Target, a DUF2202 domain-containing protein from Microthrix: MDAHEPSGTLTDREIEDLLMALDDEYKARATYRQVLADFGEVRPFSNIVEAEQRHIDALLVLFERYGIEVPDDPWPGQAPRFSSIEDACQAGVQDEIDNAALYDRLLAGTEREDLLATYRNLQRASQENHLPAFERHAQPGEKGGGGRGGQGPGGEGPEGQGRGGQRRRRRSGEQGRP

Starting design, a 75-residue minibinder: QALLENESASSLVARILKLIANFPPKIQRNRYRILRAMLRRYERSGGDDDEELRRELRWFIRYLERFLEHQRRRQ

Computed backbone of the complex, before any changes:
Amino acid sequence: MDAHEPSGTLTDREIEDLLMALDDEYKARATYRQVLADFGEVRPFSNIVEAEQRHIDALLVLFERYGIEVPDDPWPGQAPRFSSIEDACQAGVQDEIDNAALYDRLLAGTEREDLLATYRNLQRASQENHLPAFERHAQPGEKGGGGRGGQGPGGEGPEGQGRGGQRRRRRSGEQGRP
Amino acid sequence: QALLENESASSLVARILKLIANFPPKIQRNRYRILRAMLRRYERSGGDDDEELRRELRWFIRYLERFLEHQRRRQ
């Protein structure tokens, strides 16, 4: 491996990192789709799932460019389910923290501009848009974050009164868009 | 987790294989693919004492452990 191989062949590290990134985005998409199926079109999941699809699409461009076999998405039917929207948002906070940390690792593993640009964009979305959105909706008495779209049906059976997680601030991205 | 810092690469791989076995079968395949790619990266230089390999394996263990706790609770 050397730094002047910008042609069309990725290093083993770069391939491993792409596989991890795609799997993580697949998991996120499947998780948030499951929340929407269970609770209806609720924020922030309705907006974030569309962003996850765009992230997958961006990664797939790199798979095609470098001739890497694309794994099937294994997560449909295997995603976690939640008893309340609050619990789902708390999990979303942790997922976005973990996702951003994954991209820290991936950014250190390449000098290729196209990989770097993609990883920076996906990490920025996680840190500056998704994380604050989940934090706002995980708080009791949440204030004025985007419109109050229709709430899901509250889940099946008795809803847990999920305990509010700790508020976690990363950036000033609390102006997250719906 | 202090103990993981002193473990050999072989021991860390054994832990990873045990963790992967706890996932549903469809998820296991992708996890094995990732582990294989990671190990191939160190195929020429890797030994039980390769510090960079051990650091990468410890990171992967933590990643797997977080997901398993999440999955177990929300099945």

The site combined an acid-rich helical surface (including D12, E16, D23, D24, D95 and D98), the hydrophobic residues L19, M20 and L102, and a loop running from I68 to F82. The binder faced it mainly with its third and fourth helices. All structures and binding outcomes here were computed, and none was tested by experiment. Each step altered the template, meaning the best design so far.

The first step combined binder substitutions I27->V and H70->D. I27, in helix 3, lay against target P74, W75 and Q78, while H70, in helix 4, grazed P80, A91 and D95. The predicted outcome was a gain, and the pair became the template. V27 retained P74 and W75, D70 formed a salt bridge with target K27 despite the nearby D95, and binder R40 paired with D12. The new charge pairs may have helped, though neither substitution was tested alone.

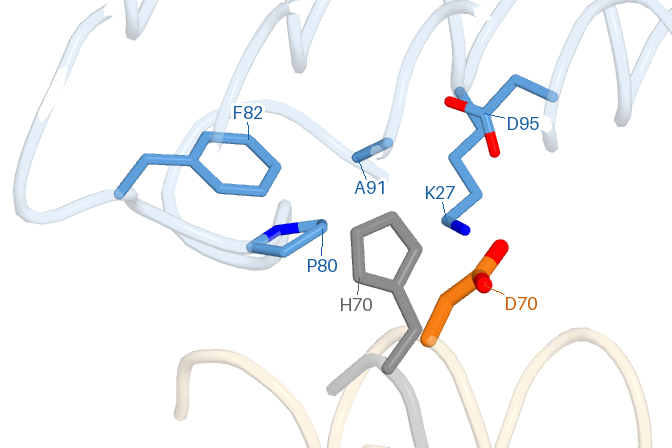
H70->D with the old side chain in gray, the new in orange, and target K27, P80, A91 and D95 in blue. Each close-up shows one of several predicted models, with close polar atoms joined by dashes; the text goes by what most predictions agree on, which may be fewer bonds.

Next came N30->D and R41->L in helix 3. N30 touched target P71, and R41 formed a salt bridge with E16, near the like charges of R13 and R105. According to the prediction, this variant bound far worse than the template. It could not be placed reliably. Adding an acid and removing a base plausibly suited this acidic surface poorly.

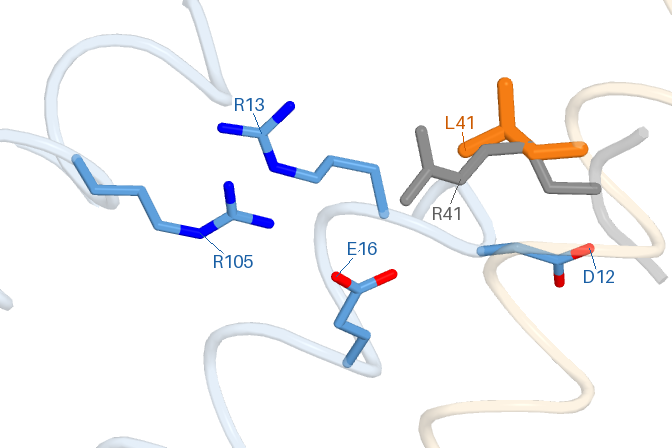
R41->L with target D12, R13, E16 and R105.

E56->D and W59->F followed in helix 4, where E56 paired with target R105 and W59 rested on M20, L102 and R105. With both in place, the modelled binder outperformed the template and replaced it. The shorter side chains kept these contacts, binder Y63 gained a hydrogen bond to D23, and R41 no longer crowded target R13. The helix perhaps seated more comfortably.

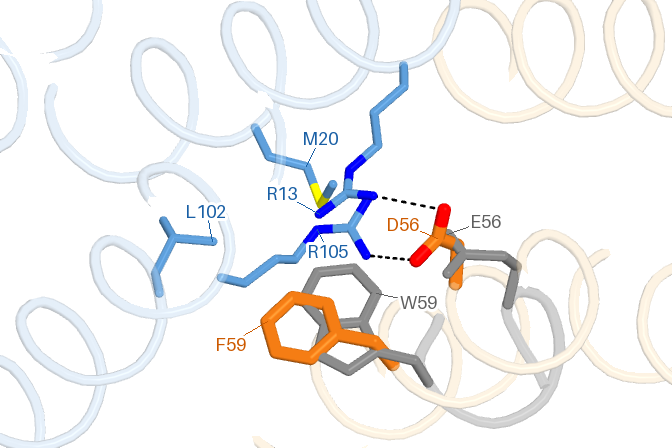
W59->F and E56->D with target R13, M20, L102 and R105.

R41->F then replaced the arginine that lay along target D12 and R13 and paired with E16. The change was predicted to reduce affinity sharply. No dependable complex emerged, probably because a phenyl ring could not replace the charge pairing.

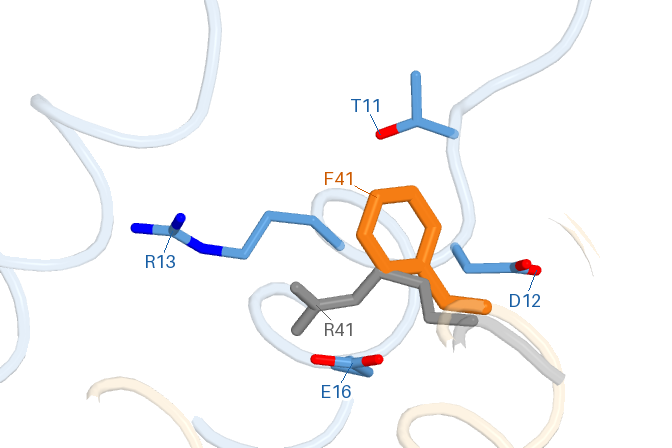
R41->F laid onto the earlier pose, with target D12, R13 and E16.

N30->K lengthened a binder side chain that touched P71 in the target loop. The computed outcome was a large loss, with the binding mode left uncertain. Lysine may have been too long for this spot, whatever the attraction of nearby acids.

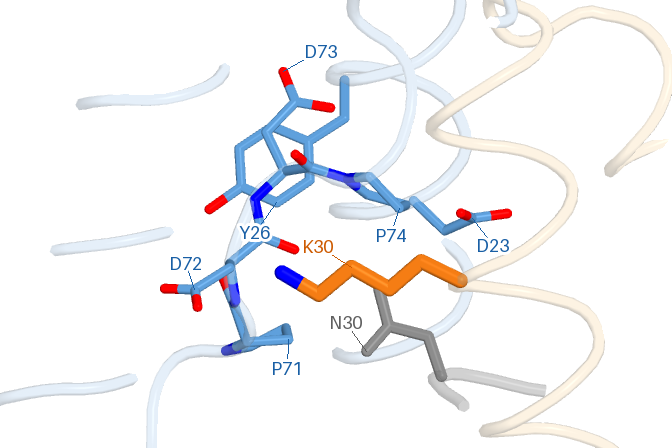
N30->K laid onto the earlier pose, with target D23, P71 and D72.

F67->R exchanged a helix 4 ring that sat against target K27 and W75. The variant was predicted to bind far worse than the template and found no convincing placement. Arginine presumably sacrificed aromatic packing while bringing positive charge beside K27.

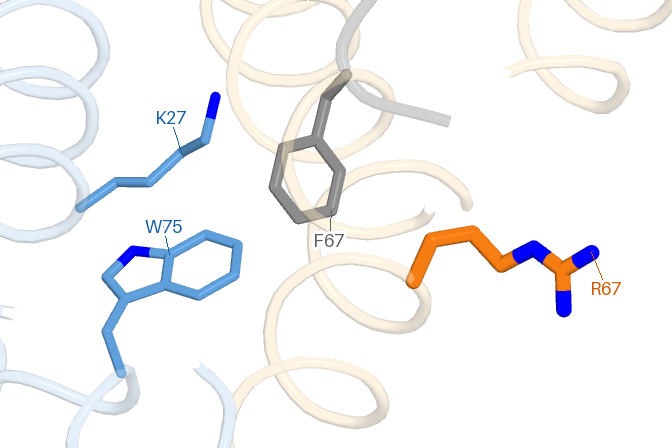
F67->R laid onto the earlier pose, with target K27 and W75.

R41->K and F59->L altered the binder's partner for E16 and its ring against M20, L102 and R105. With these in place, the modelled binder fell far short of the template, and its position was unresolved. Lysine kept the charge without the guanidinium group, and leucine kept hydrophobicity without the ring, so either could have been responsible.

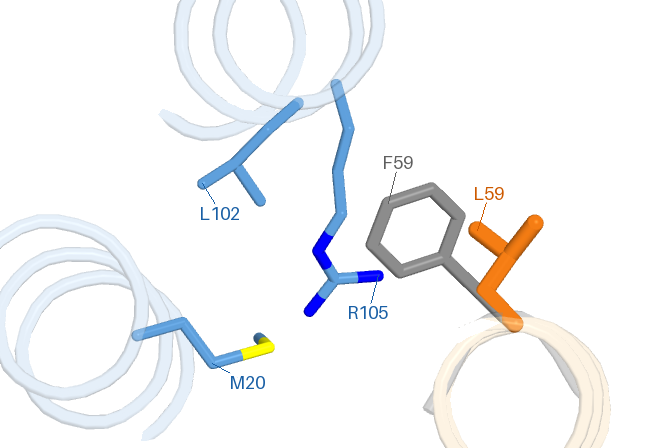
F59->L laid onto the earlier pose, with target M20, L102 and R105.

R44->H replaced a helix 3 arginine paired with target D12. This was predicted to reduce affinity. H44 made no lasting contact, and binder M38 lost a backbone hydrogen bond to E16, although R66 gained a salt bridge to D95. Histidine, shorter and mostly neutral, was probably unable to hold D12.

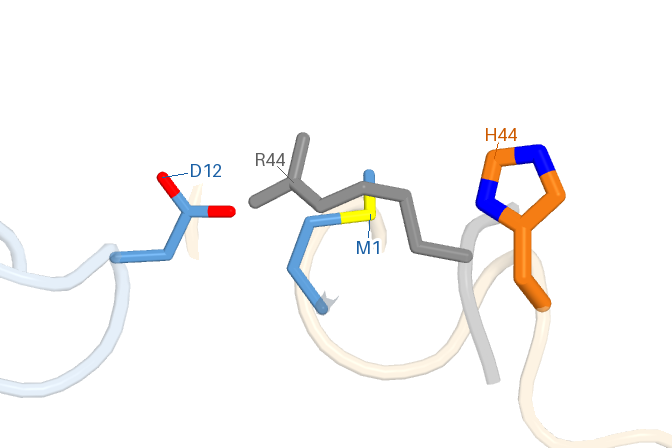
R44->H with target M1 and D12.

Y63->Q and R66->Q came together in helix 4, where Y63 hydrogen-bonded to target D23 and R66 paired with D98. The predicted outcome was a loss. Q63 only brushed L102, and Q66 made glancing contact with Q94 and D98. Binder N30 took up a hydrogen bond to D23, apparently too little to offset the missing ring and salt bridge.

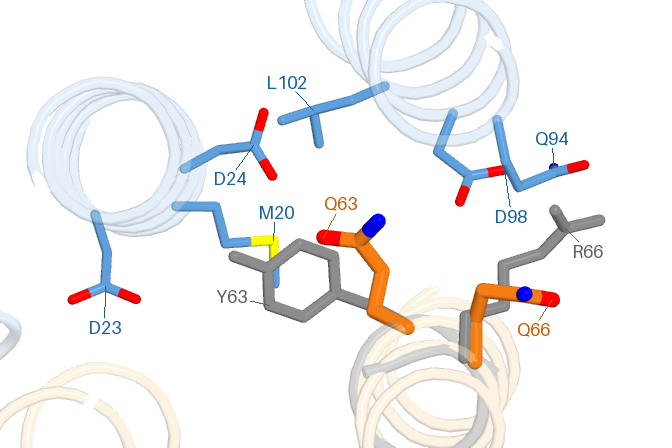
Y63->Q and R66->Q with target D23, D98 and L102.

R74->N shortened a residue near the binder's C-terminus that leaned on target P80 and F82. According to the prediction, the variant bound better, and it became the template. N74 kept P80 and hydrogen-bonded to the backbone of R81, while binder N30 gained a bond to the backbone of D72. A compact amide seemingly fitted the loop better than arginine had.

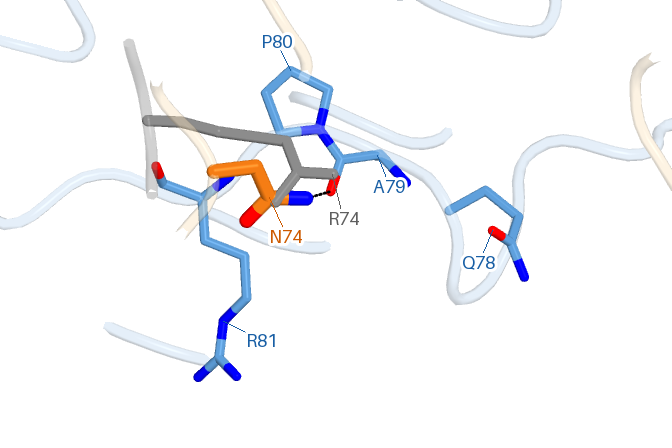
R74->N with the old binder laid onto the new pose, showing target Q78, P80 and R81.

R33->H and F67->I followed. Binder R33 lay along target L19 and E69 and hydrogen-bonded to the E69 backbone, while F67 still met K27 and W75. The modelled binder greatly underperformed the template and had no well-defined pose. Lost reach at 33, the lost ring at 67, or both could explain this.

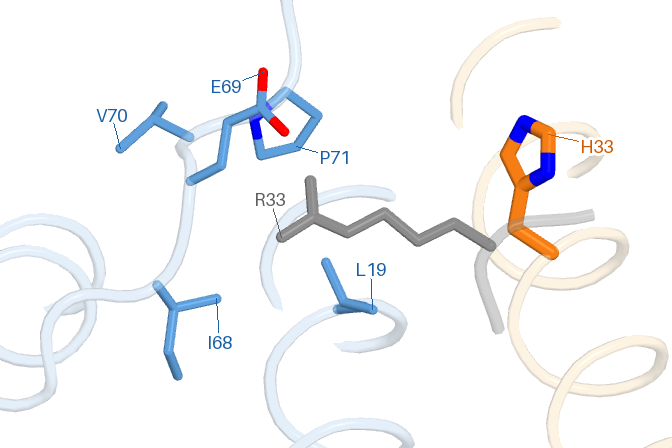
R33->H laid onto the earlier pose, with target L19, E69 and P71.

R40->L and R44->K changed two helix 3 arginines, each salt-bridged to target D12. The combination was predicted to weaken binding. K44 preserved its bridge, whereas L40 scarcely reached D12. The missing charge at 40 was the likelier cause, though it was not isolated.

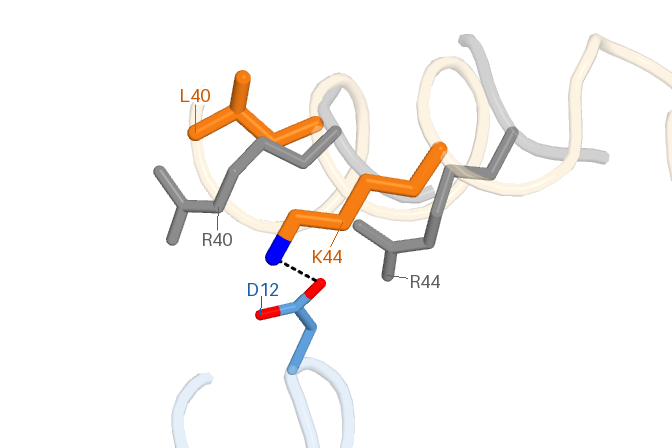
R44->K and R40->L with target D12.

N30->K was then paired with N74->V. These binder asparagines touched target P71 and P80 and bonded to the backbones of D72 and R81, respectively. The computed outcome was a heavy loss, without a trustworthy pose. Because N30->K had already been very damaging alone, little could be inferred about valine.

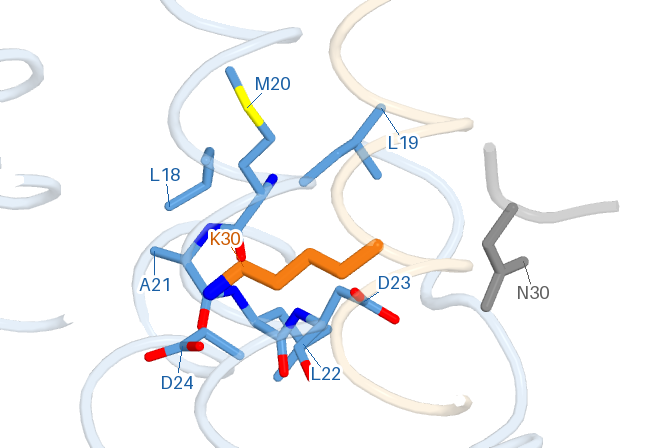
N30->K laid onto the earlier pose, with target L19, M20 and D23.

F67->V put a small branched residue in place of the binder ring beside target K27 and W75. The variant was predicted to bind far worse than the template, and its placement was uncertain. Together with the arginine and isoleucine variants, this suggested a need for a broad aromatic surface, beyond hydrophobicity alone.

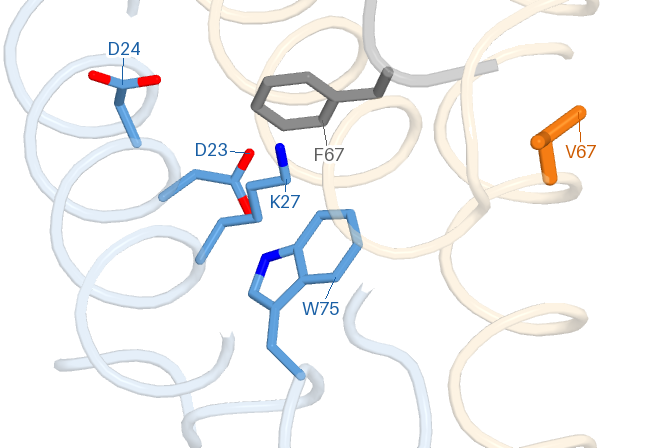
F67->V laid onto the earlier pose, with target K27 and W75.

R41->M substituted a long, neutral chain for the arginine touching target D12 and pairing with E16. With it in place, the modelled binder performed far below the template. M41 settled against R13, and other binder contacts with E16, E69 and Q78 lapsed. The salt bridge therefore seemed to help position the whole of helix 3.

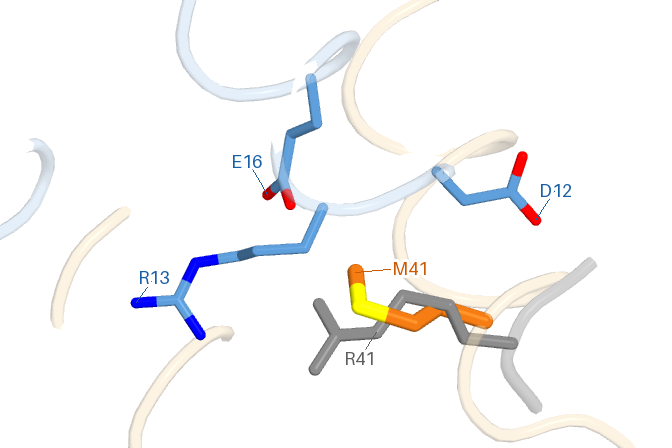
R41->M with target D12, R13 and E16.

R33->K and F59->W altered the binder residue holding target L19 and E69 and restored the original tryptophan against M20, L102 and R105. The pair was predicted to lower affinity. K33 lost the backbone hydrogen bond and only skimmed L19, E69 and P71, while W59 kept L102 and R105 but left M20. Either loss could have contributed.

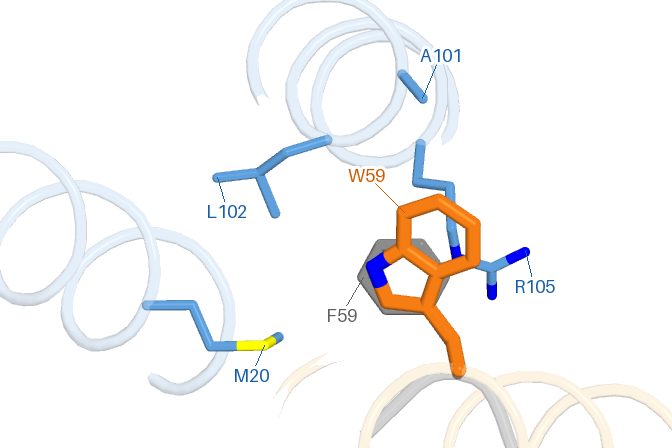
F59->W with target M20, L102 and R105.

A37->N and R41->E changed two binder residues facing target E16, one by close packing and one by a salt bridge. The predicted outcome was a large loss. N37 made only faint contacts, E41 hydrogen-bonded to the R13 backbone, and binder contacts with E16, E69 and D72 disappeared elsewhere. Charge reversal beside D12 and E16 was a likely cause, leaving the effect of N37 unclear.

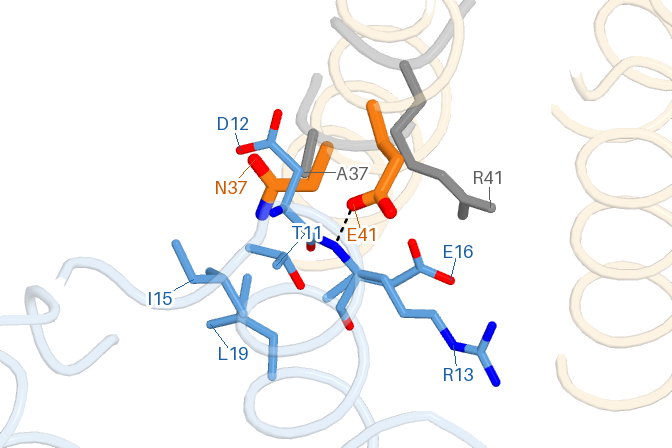
R41->E and A37->N with target D12, R13, E16 and L19.

N74->W enlarged the binder residue that touched target P80 and bonded to the R81 backbone. According to the prediction, this variant bound better than the template, and it was kept. W74 gave up those contacts to lie against F82, D87 and A91, while binder N30 left P71. The indole's broad surface probably more than repaid the lost hydrogen bond.

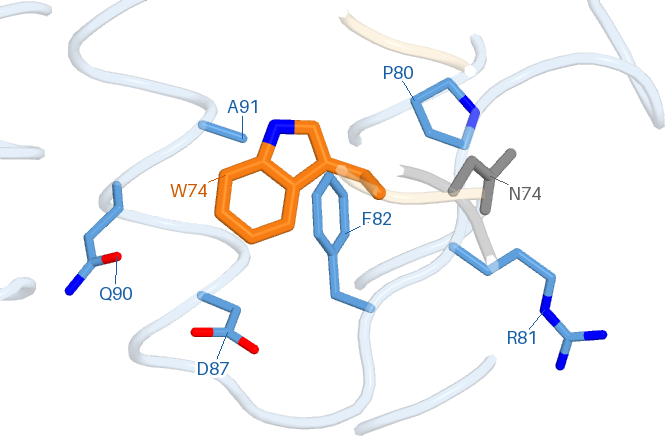
N74->W with the old binder laid onto the new pose, showing target F82, D87 and A91.

This was the best design overall, carrying I27->V, E56->D, W59->F, H70->D and R74->W. Its interface was modelled with confidence, and it was predicted to bind far better than the start.

Final design: QALLENESASSLVARILKLIANFPPKVQRNRYRILRAMLRRYERSGGDDDEELRRDLRFFIRYLERFLEDQRRWQ

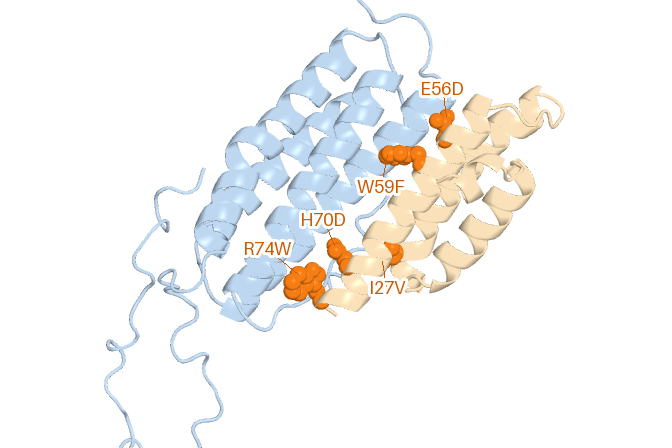
The final complex, with the target pale blue, the binder pale orange and side chains differing from the start as orange spheres.

The predictions favored arginines along binder helix 3: R41 against target E16, R40 and R44 against D12, and R33 at the E69 backbone. Along helix 4 they favored aromatic rings, with F59 and Y63 over M20 and L102, F67 against K27 and W75, and W74 on F82 and A91. Compact N30 suited the target loop, and D56, R66 and D70 complemented R105, D98 and K27. The evidence was most direct at positions 30, 41, 44, 67 and 74, which were varied alone. The changes to avoid, by these predictions, were removing the positive charge at 41 or 44, replacing the ring at 67 with a branched or basic side chain, and putting lysine at 30.